The site considered here, on a UDP-N-acetylglucosamine 2-epimerase from a hydrothermal vent metagenome, poses a problem of mixed chemistry. Its helices and loops set acidic and basic side chains among hydrophobic ones, so a binder must cover nonpolar surface while compensating polar groups for the water they lose.

Target sequence: MLGPVRQEVLSGYSNKSKFDKLNTKLKYFEDTQIVDDDYVQAATFSNTCRSKGVQGSHIDFLICAVAFRLKSEIFTTDNDFSYYEKHIPIQLFKM

The binder is an antibody Fv, made of heavy-chain (HC) and light-chain (LC) variable domains.

Starting design: VH: QVQLVESGGGLVKPGGSLRLSCVSSGFEFRIYYMSWVRQAPGGGLEWVANIRSYPSSIYYVDSVKGRFTSSRDNTKNSLFLQLNSLRAEDTGIYYCTREDITEYNWGQGTLVTVSS VL: DVVLTQSPLSLPVILGQPASISCRSSQSLVNKYGNTYLNWFQQRPGQSPRRLIYKVSERASGVPERFSGSGSGTDFTLEISRVEAEDVGIYYCMQTTGDKYTFGQGTKVEIK

A model of the two together, with the target as the first chain:
Amino acid sequence: MLGPVRQEVLSGYSNKSKFDKLNTKLKYFEDTQIVDDDYVQAATFSNTCRSKGVQGSHIDFLICAVAFRLKSEIFTTDNDFSYYEKHIPIQLFKM
Amino acid sequence: QVQLVESGGGLVKPGGSLRLSCVSSGFEFRIYYMSWVRQAPGGGLEWVANIRSYPSSIYYVDSVKGRFTSSRDNTKNSLFLQLNSLRAEDTGIYYCTREDITEYNWGQGTLVTVSS
Amino acid sequence: DVVLTQSPLSLPVILGQPASISCRSSQSLVNKYGNTYLNWFQQRPGQSPRRLIYKVSERASGVPERFSGSGSGTDFTLEISRVEAEDVGIYYCMQTTGDKYTFGQGTKVEIK
């Protein structure tokens, strides 16, 4: 369950459009269990991208880590994920 | 360029032990899941072990459970396989592999021969 | 445990003719997110294996267009549209859907 993480992340946003986009991302994981390995992997992904000059939010890399573990595609309109894809092993859904 | 180089193979008697190593370069080792795959004489390939990027999760083929232990050292870009209680059927070429979505990389392998 | 069964195990081929290899899984290889991680590998004599096909039908970088993969669920096929001399070797299917992976037995392809 992502409830506490979702609340913490959403409470940091003041822009309504960004809030709605983030809330949509978090709904992707509504029925997905996050495991301890996901948090470690998300930190590793964040550090890898940062070492290449690519910054991202904590929730973005958690999404990446969970999708990586589950061998699942990430459905997103957020262009930031295309920059992550260059440096970490994620799959973006192509229309 | 991704490179994987295995070492540590050799001739050993049944019941003996070997420690295999795989040194990697050309990619961010710590973010990738790694595997050991072996090839028996005559060509058959068998997956042996998976080790996730954080080594809290390691999976083994049933025939080696309790005898083989895989580990990794992310600071040395190195993957290890400790082979204990070796049997003749463990004879083969041992590869380390890196799985990425669009790539699957193999080393050149290291030969393990278990014979009286 | 997932078992992959290849057919045939030995495949004599004629240069320039098509060839195909079957791989059948003991259980569905579709994960709960709709992805199927069935791979095909080629091992030429004296070389390490290389991946030809991933995710059932996606050709790996540098793999000639004469190689194609198809199938779904439990039945998968590798096709070579026009066999060339360099295609000699052993072909393996491999599933990487779950936490434990498995290979098929291999199919030895040789020129008649």

Every structure and binding outcome here comes from prediction, and none has been measured. Numbering runs sequentially along each chain, and residues without an HC or LC label belong to the target. Each candidate is made from, and compared with, the best design so far, called the working design.

## Candidate 1: HC Tyr33

With HC Tyr33→Phe in place, the antibody is predicted to bind less well. The tyrosine rests against Phe68, whereas the variant cannot be placed reliably on the target. Because phenylalanine keeps the ring, the hydroxyl may matter, although it has no evident hydrogen-bond partner. The tyrosine stays.

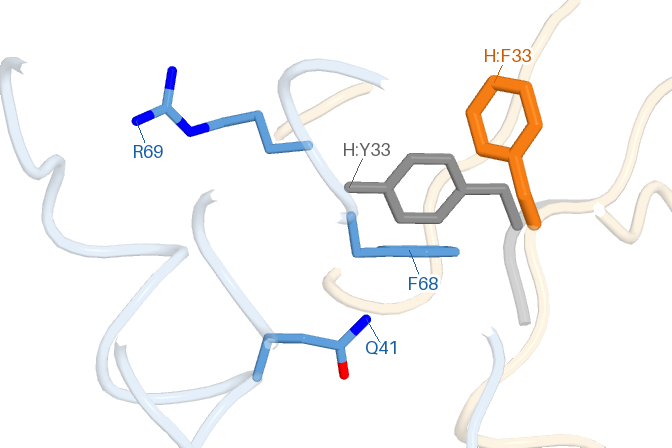
HC Tyr33→Phe, with the old side chain in gray, the new one in orange, and target residues Gln41, Phe68 and Arg69 in blue. Each close-up shows one of several predicted models, with close polar atoms joined by dashes; some don't hold up in repeat predictions, and the text doesn't count them.

## Candidate 2: HC Tyr33 and Ile101

The expected effect of HC Tyr33→Ile/Ile101→Leu is to weaken binding. Beforehand, HC Tyr33 touches Phe68 and HC Ile101 lies against Pro89, Ile90 and Gln91; afterwards, the binding geometry is uncertain. Losing the tyrosine again is a plausible cause, but the substitutions are not separated here. Neither is kept.

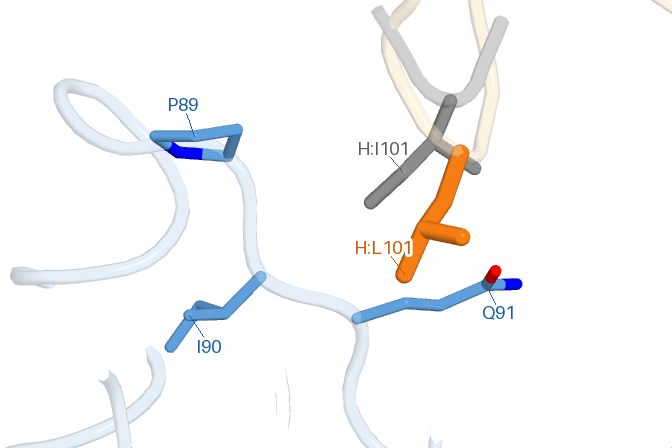
HC Ile101→Leu beside Pro89, Ile90 and Gln91.

## Candidate 3: LC Tyr33 and Tyr37

Variant LC Tyr33→His/Tyr37→Leu is modelled as roughly affinity-preserving. LC His33 retains contact with Leu70 but not Ser72. LC Leu37 still leans on Lys71 but, lacking a polar group, gives up the hydrogen bonds to its backbone and to Gln91. New contacts, including HC Ile101 against Lys71, may compensate. The working design is unchanged.

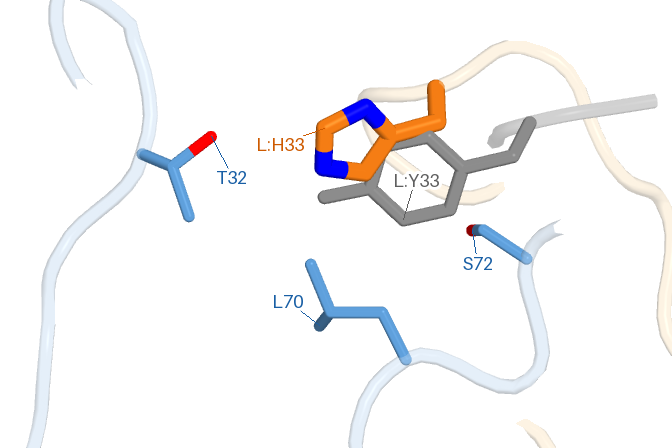
LC Tyr33→His with Thr32, Leu70 and Ser72.

## Candidate 4: HC Ile31

Relative to the working design, HC Ile31→Leu gives a predicted binder of about equal strength. Leucine preserves the backbone hydrogen bond to Gln41 and the packing against Phe45, Ile88 and Pro89, exchanging Thr44 for Thr48. This largely nonpolar patch seems to accept either branching pattern. The substitution is not adopted.

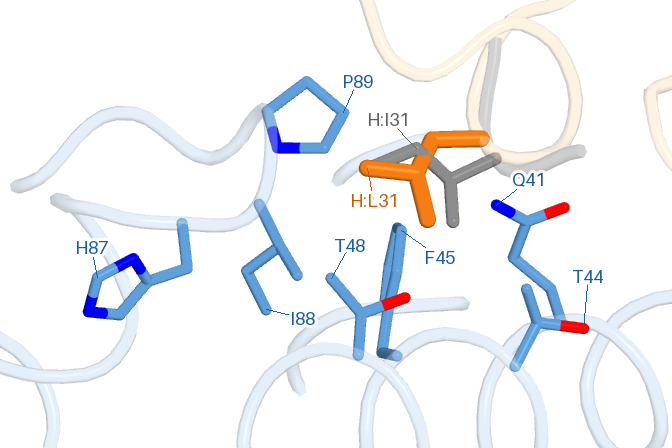
HC Ile31→Leu among Gln41, Thr44, Phe45, Thr48, Ile88 and Pro89.

## Candidate 5: LC Asn35 and Thr96

With LC Asn35→Thr/Thr96→Glu in place, computed binding falls. Both original residues engage Lys71: LC Asn35 hydrogen-bonds to the lysine's backbone, and LC Thr96 binds it through its own backbone. A glutamate might seem a natural partner for lysine, but no dependable complex emerges, perhaps because HC Glu99 already supplies a negative charge there. The pair is discarded.

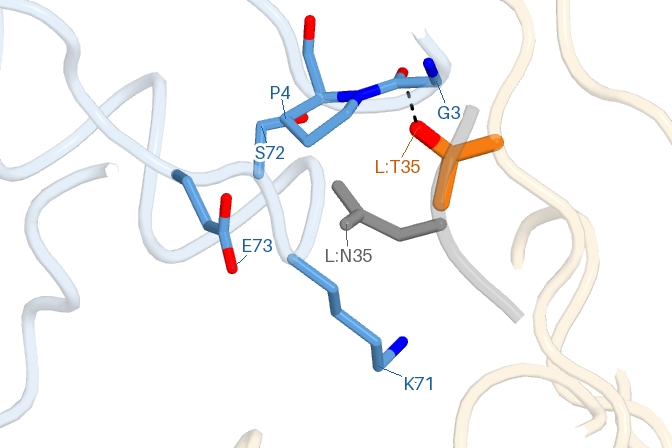
LC Asn35→Thr near Lys71, Ser72 and Glu73.

## Candidate 6: HC Glu99 and LC Thr96

Carrying HC Glu99→Tyr/LC Thr96→Tyr, the antibody is predicted to bind far worse. The carboxylate that forms a salt bridge with Lys71 disappears, and bulky rings arrive at positions that both held this lysine. Lost charge pairing and crowding are reasonable explanations, though the variant's placement is too uncertain to confirm either. Both original residues remain.

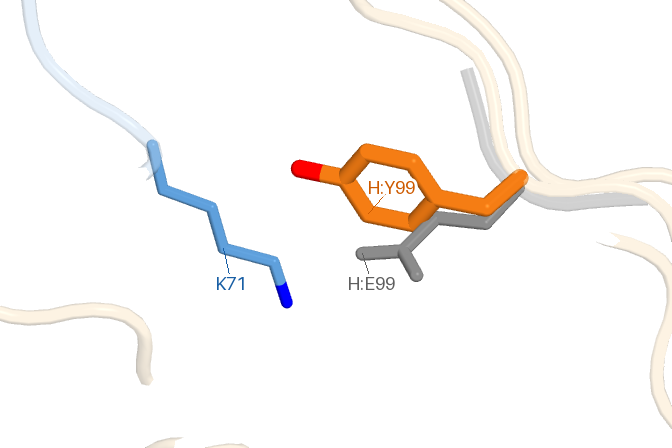
HC Glu99→Tyr beside Lys71, with the variant laid onto the earlier design's pose.

## Candidate 7: LC Tyr37

What LC Tyr37→His does to predicted binding is strengthen it. The smaller ring still packs against Lys71 and hydrogen-bonds to its backbone, but the bond to Gln91 is gone. LC Asn31 and LC Asn35 also lose their bonds to the Lys71 backbone, so the contacts do not explain the gain. This candidate becomes the working design.

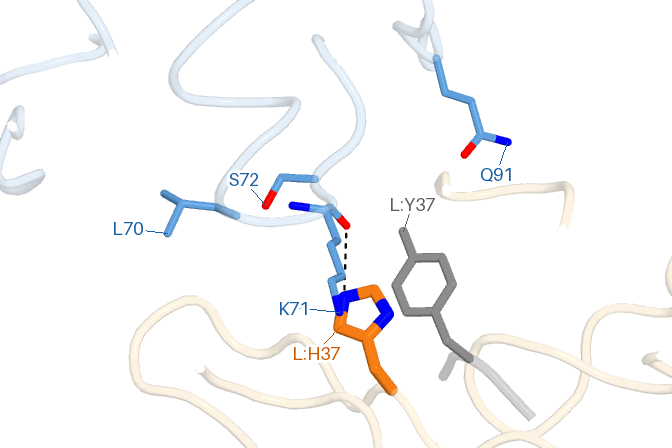
LC Tyr37→His with Leu70, Lys71, Ser72 and Gln91.

## Candidate 8: HC Ile101

Variant HC Ile101→Leu is computed to leave affinity about the same. The isoleucine now rests on Gln91, and leucine reaches Lys71 as well, while HC Glu28 gains a hydrogen bond to Thr48. These added contacts bring no clear advantage, and isoleucine is retained.

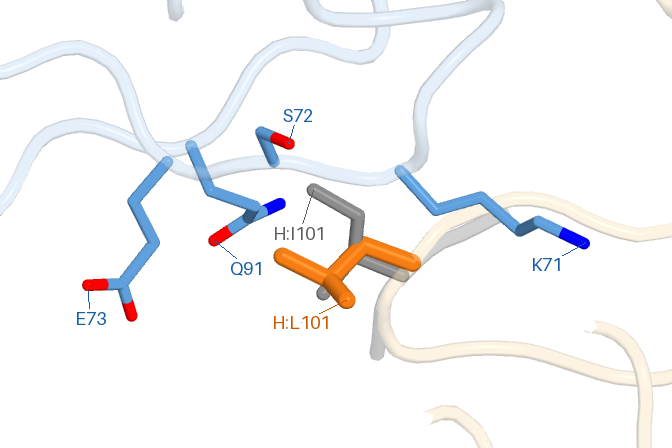
HC Ile101→Leu near Lys71, Ser72, Glu73 and Gln91.

## Candidate 9: HC Arg52 and Ser53

Compared with the working design, HC Arg52→Pro/Ser53→Asp makes a far poorer binder in prediction. HC Arg52, though close to the like-charged Arg69, packs against it and forms a salt bridge with Asp37; HC Ser53 hydrogen-bonds to Gln41. The variant finds no convincing fit. Proline may distort the loop, and aspartate may be repelled by Asp37. Neither is carried forward.

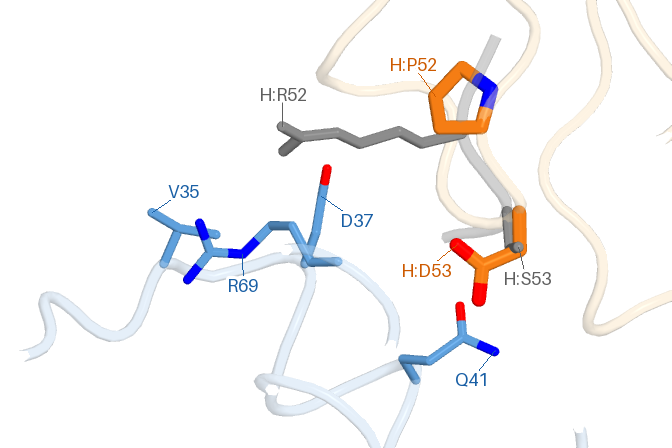
HC Arg52→Pro/Ser53→Asp laid onto the earlier design's pose, near Asp37, Gln41 and Arg69.

## Candidate 10: HC Ile31 and Thr102

With HC Ile31→Leu/Thr102→Arg in place, modelled binding rises. The leucine again trades Thr44 for Thr48. Where HC Thr102 only grazes Gln91, the longer arginine forms a salt bridge with Glu73, despite approaching the positive Lys94. Since the leucine alone was neutral in an earlier background, the new charge pair is the likelier source of the gain. Both substitutions enter the working design.

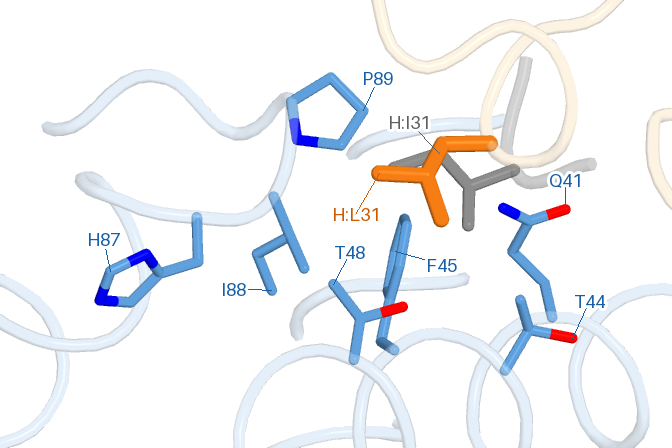
HC Ile31→Leu facing Gln41, Thr44, Phe45, Thr48, Ile88 and Pro89.

## Candidate 11: HC Tyr54 and LC Tyr33

With HC Tyr54→Ser/LC Tyr33→Leu, the antibody is expected to bind better. HC Tyr54 lies on Val40, whereas serine sits against Asp37 and offers it a backbone hydrogen bond. HC Ser53 gains a similar bond, while HC Arg52 and HC Ser56 release Asp37.

LC Leu33 loses the tyrosine's hydrogen bonds to the Asp31 and Gln33 backbones, but keeps Thr32 and Leu70 and adds Ser72. Smaller side chains may let both loops settle more comfortably, though their separate contributions are unknown. Both are kept.

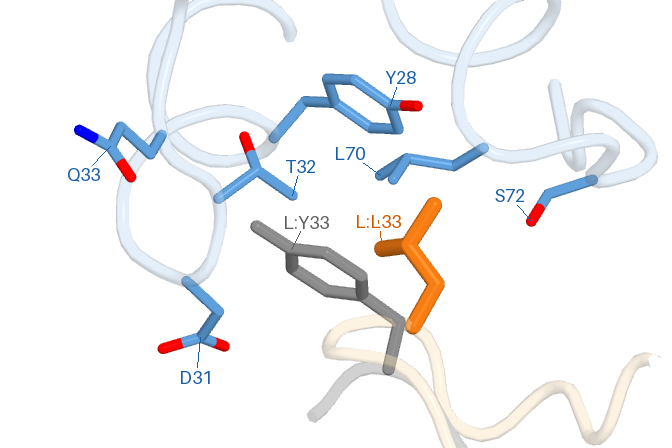
LC Tyr33→Leu among Asp31, Thr32, Gln33, Leu70 and Ser72.

## Candidate 12: HC Tyr32 and Tyr33

The predicted effect of HC Tyr32→Phe/Tyr33→Arg is to weaken binding greatly. HC Phe32 preserves the contact with Pro89. HC Arg33 still touches Phe68 and bonds to its backbone, but shifts from Arg69 to Lys71, bringing like charges together. Backbone hydrogen bonds from HC Leu31 to Gln41 and HC Ser53 to Asp37 also vanish. Repulsion may compound the cost of replacing HC Tyr33, and the pair is set aside.

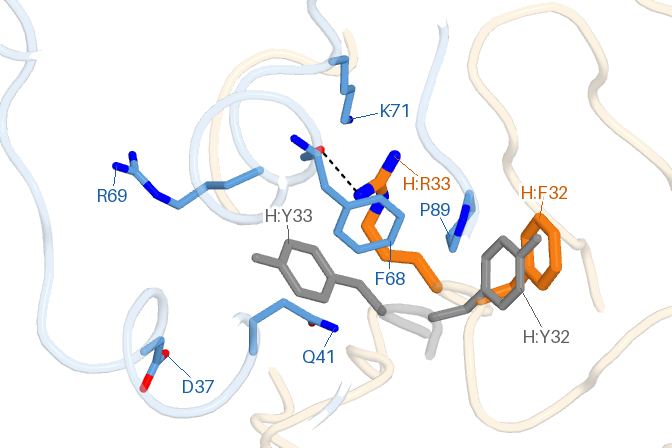
HC Tyr32→Phe/Tyr33→Arg with Phe68, Arg69, Lys71 and Pro89.

## Candidate 13: HC Ser53

Variant HC Ser53→Asn is predicted to roughly preserve affinity. Asparagine keeps the hydrogen bond to Gln41 but loses the serine's packing and its backbone bond to Asp37. HC Arg52 meanwhile regains its salt bridge with Asp37, suggesting that the loop has alternative ways to satisfy this carboxylate. Serine stays.

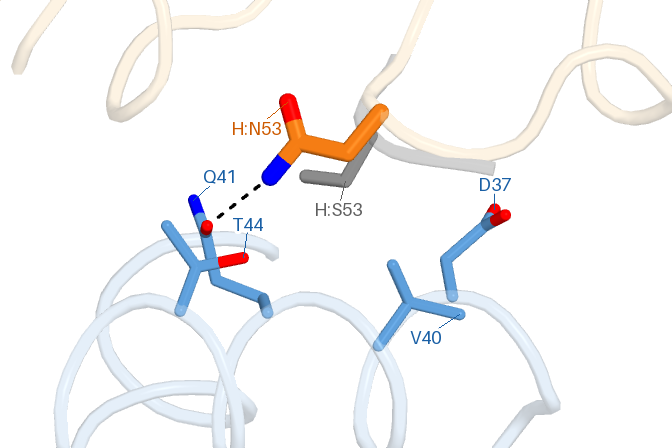
HC Ser53→Asn beside Asp37, Val40, Gln41 and Thr44.

## Candidate 14: HC Asp100 and Ile101

Relative to the working design, HC Asp100→Ser/Ile101→Leu yields a better predicted binder. The aspartate has no persistent target contact, and serine merely brushes Phe68. Leucine keeps Lys71 and Gln91 but leaves Ser72, while HC Ser53 and HC Ser54 gain hydrogen bonds to Asp37. Because the leucine was previously neutral, removing the aspartate may help indirectly, through charge or loop shape. Both substitutions are adopted.

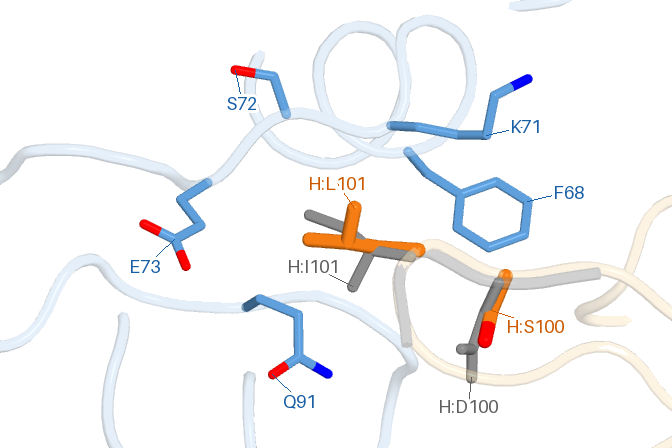
HC Asp100→Ser/Ile101→Leu near Phe68, Lys71, Ser72 and Gln91.

## Candidate 15: HC Tyr33 and Ser100

With HC Tyr33→Trp/Ser100→Gly in place, computed binding falls steeply. Tryptophan maintains the packing against Phe68 and Arg69 and adds a hydrogen bond to Gln41, while glycine loses the light touch on Phe68. HC Arg52 turns from Arg69 to Asp37, and HC Ser53 loses its backbone bond to Asp37. These exchanges hardly explain so large a decline; ring bulk or added loop flexibility may contribute. Neither substitution is kept.

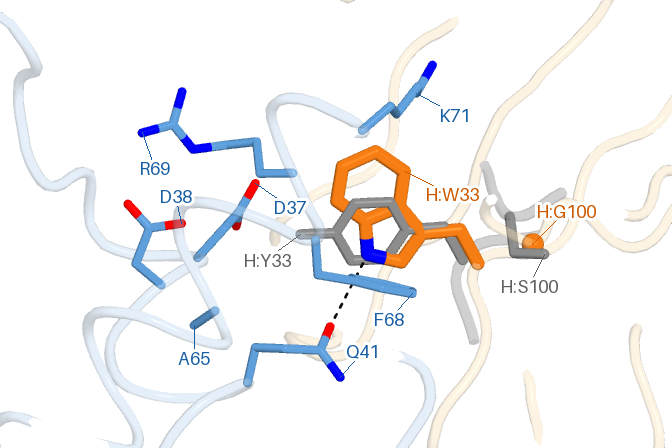
HC Tyr33→Trp/Ser100→Gly with Asp37, Gln41, Phe68 and Arg69.

## The resulting design

Candidate 14 is the best overall, and is predicted to bind far better than the starting design. It carries HC Ile31→Leu/Tyr54→Ser/Asp100→Ser/Ile101→Leu/Thr102→Arg and LC Tyr33→Leu/Tyr37→His, and its interface is modelled with confidence.

Final design: VH: QVQLVESGGGLVKPGGSLRLSCVSSGFEFRLYYMSWVRQAPGGGLEWVANIRSSPSSIYYVDSVKGRFTSSRDNTKNSLFLQLNSLRAEDTGIYYCTRESLREYNWGQGTLVTVSS VL: DVVLTQSPLSLPVILGQPASISCRSSQSLVNKLGNTHLNWFQQRPGQSPRRLIYKVSERASGVPERFSGSGSGTDFTLEISRVEAEDVGIYYCMQTTGDKYTFGQGTKVEIK

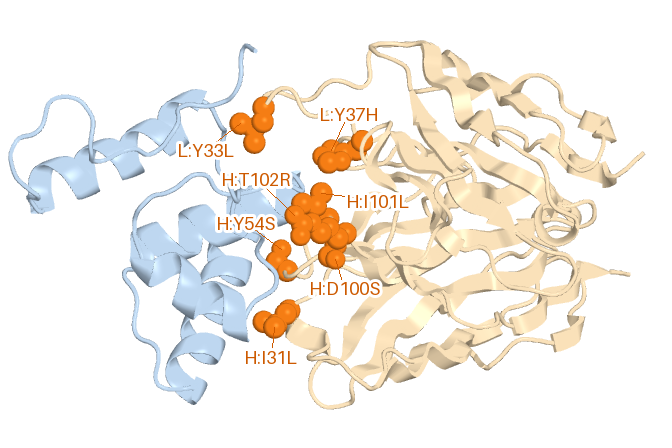
The whole final complex, with the target in pale blue, the binder in pale orange, and side chains that differ from the start as orange spheres.

## What the site asks of a binder

The predictions favor surrounding Lys71 with a carboxylate at HC 99, hydrogen bonds from LC Tyr101 and the LC Thr96 backbone, and packing from LC His37 and an aliphatic residue at HC 101. Nearby, a long cation at HC 102 pairs with Glu73 and bonds to Gln91.

Nonpolar surface is served by leucine or isoleucine at HC 31, against Phe45 and Pro89, by tyrosine at HC 33, against Phe68, and by leucine at LC 33, against Leu70. Small hydrogen-bonding residues at HC 53, 54 and 57 suit Asp37, and the favored design also has serine at HC 100.

The predictions disfavor every candidate that replaces HC Tyr33, even with another aromatic residue. On the less certain evidence of paired substitutions, they also argue against crowding Lys71, removing its carboxylate partner or adding charges right beside it, and against bringing proline and an acid into the loop that faces Asp37.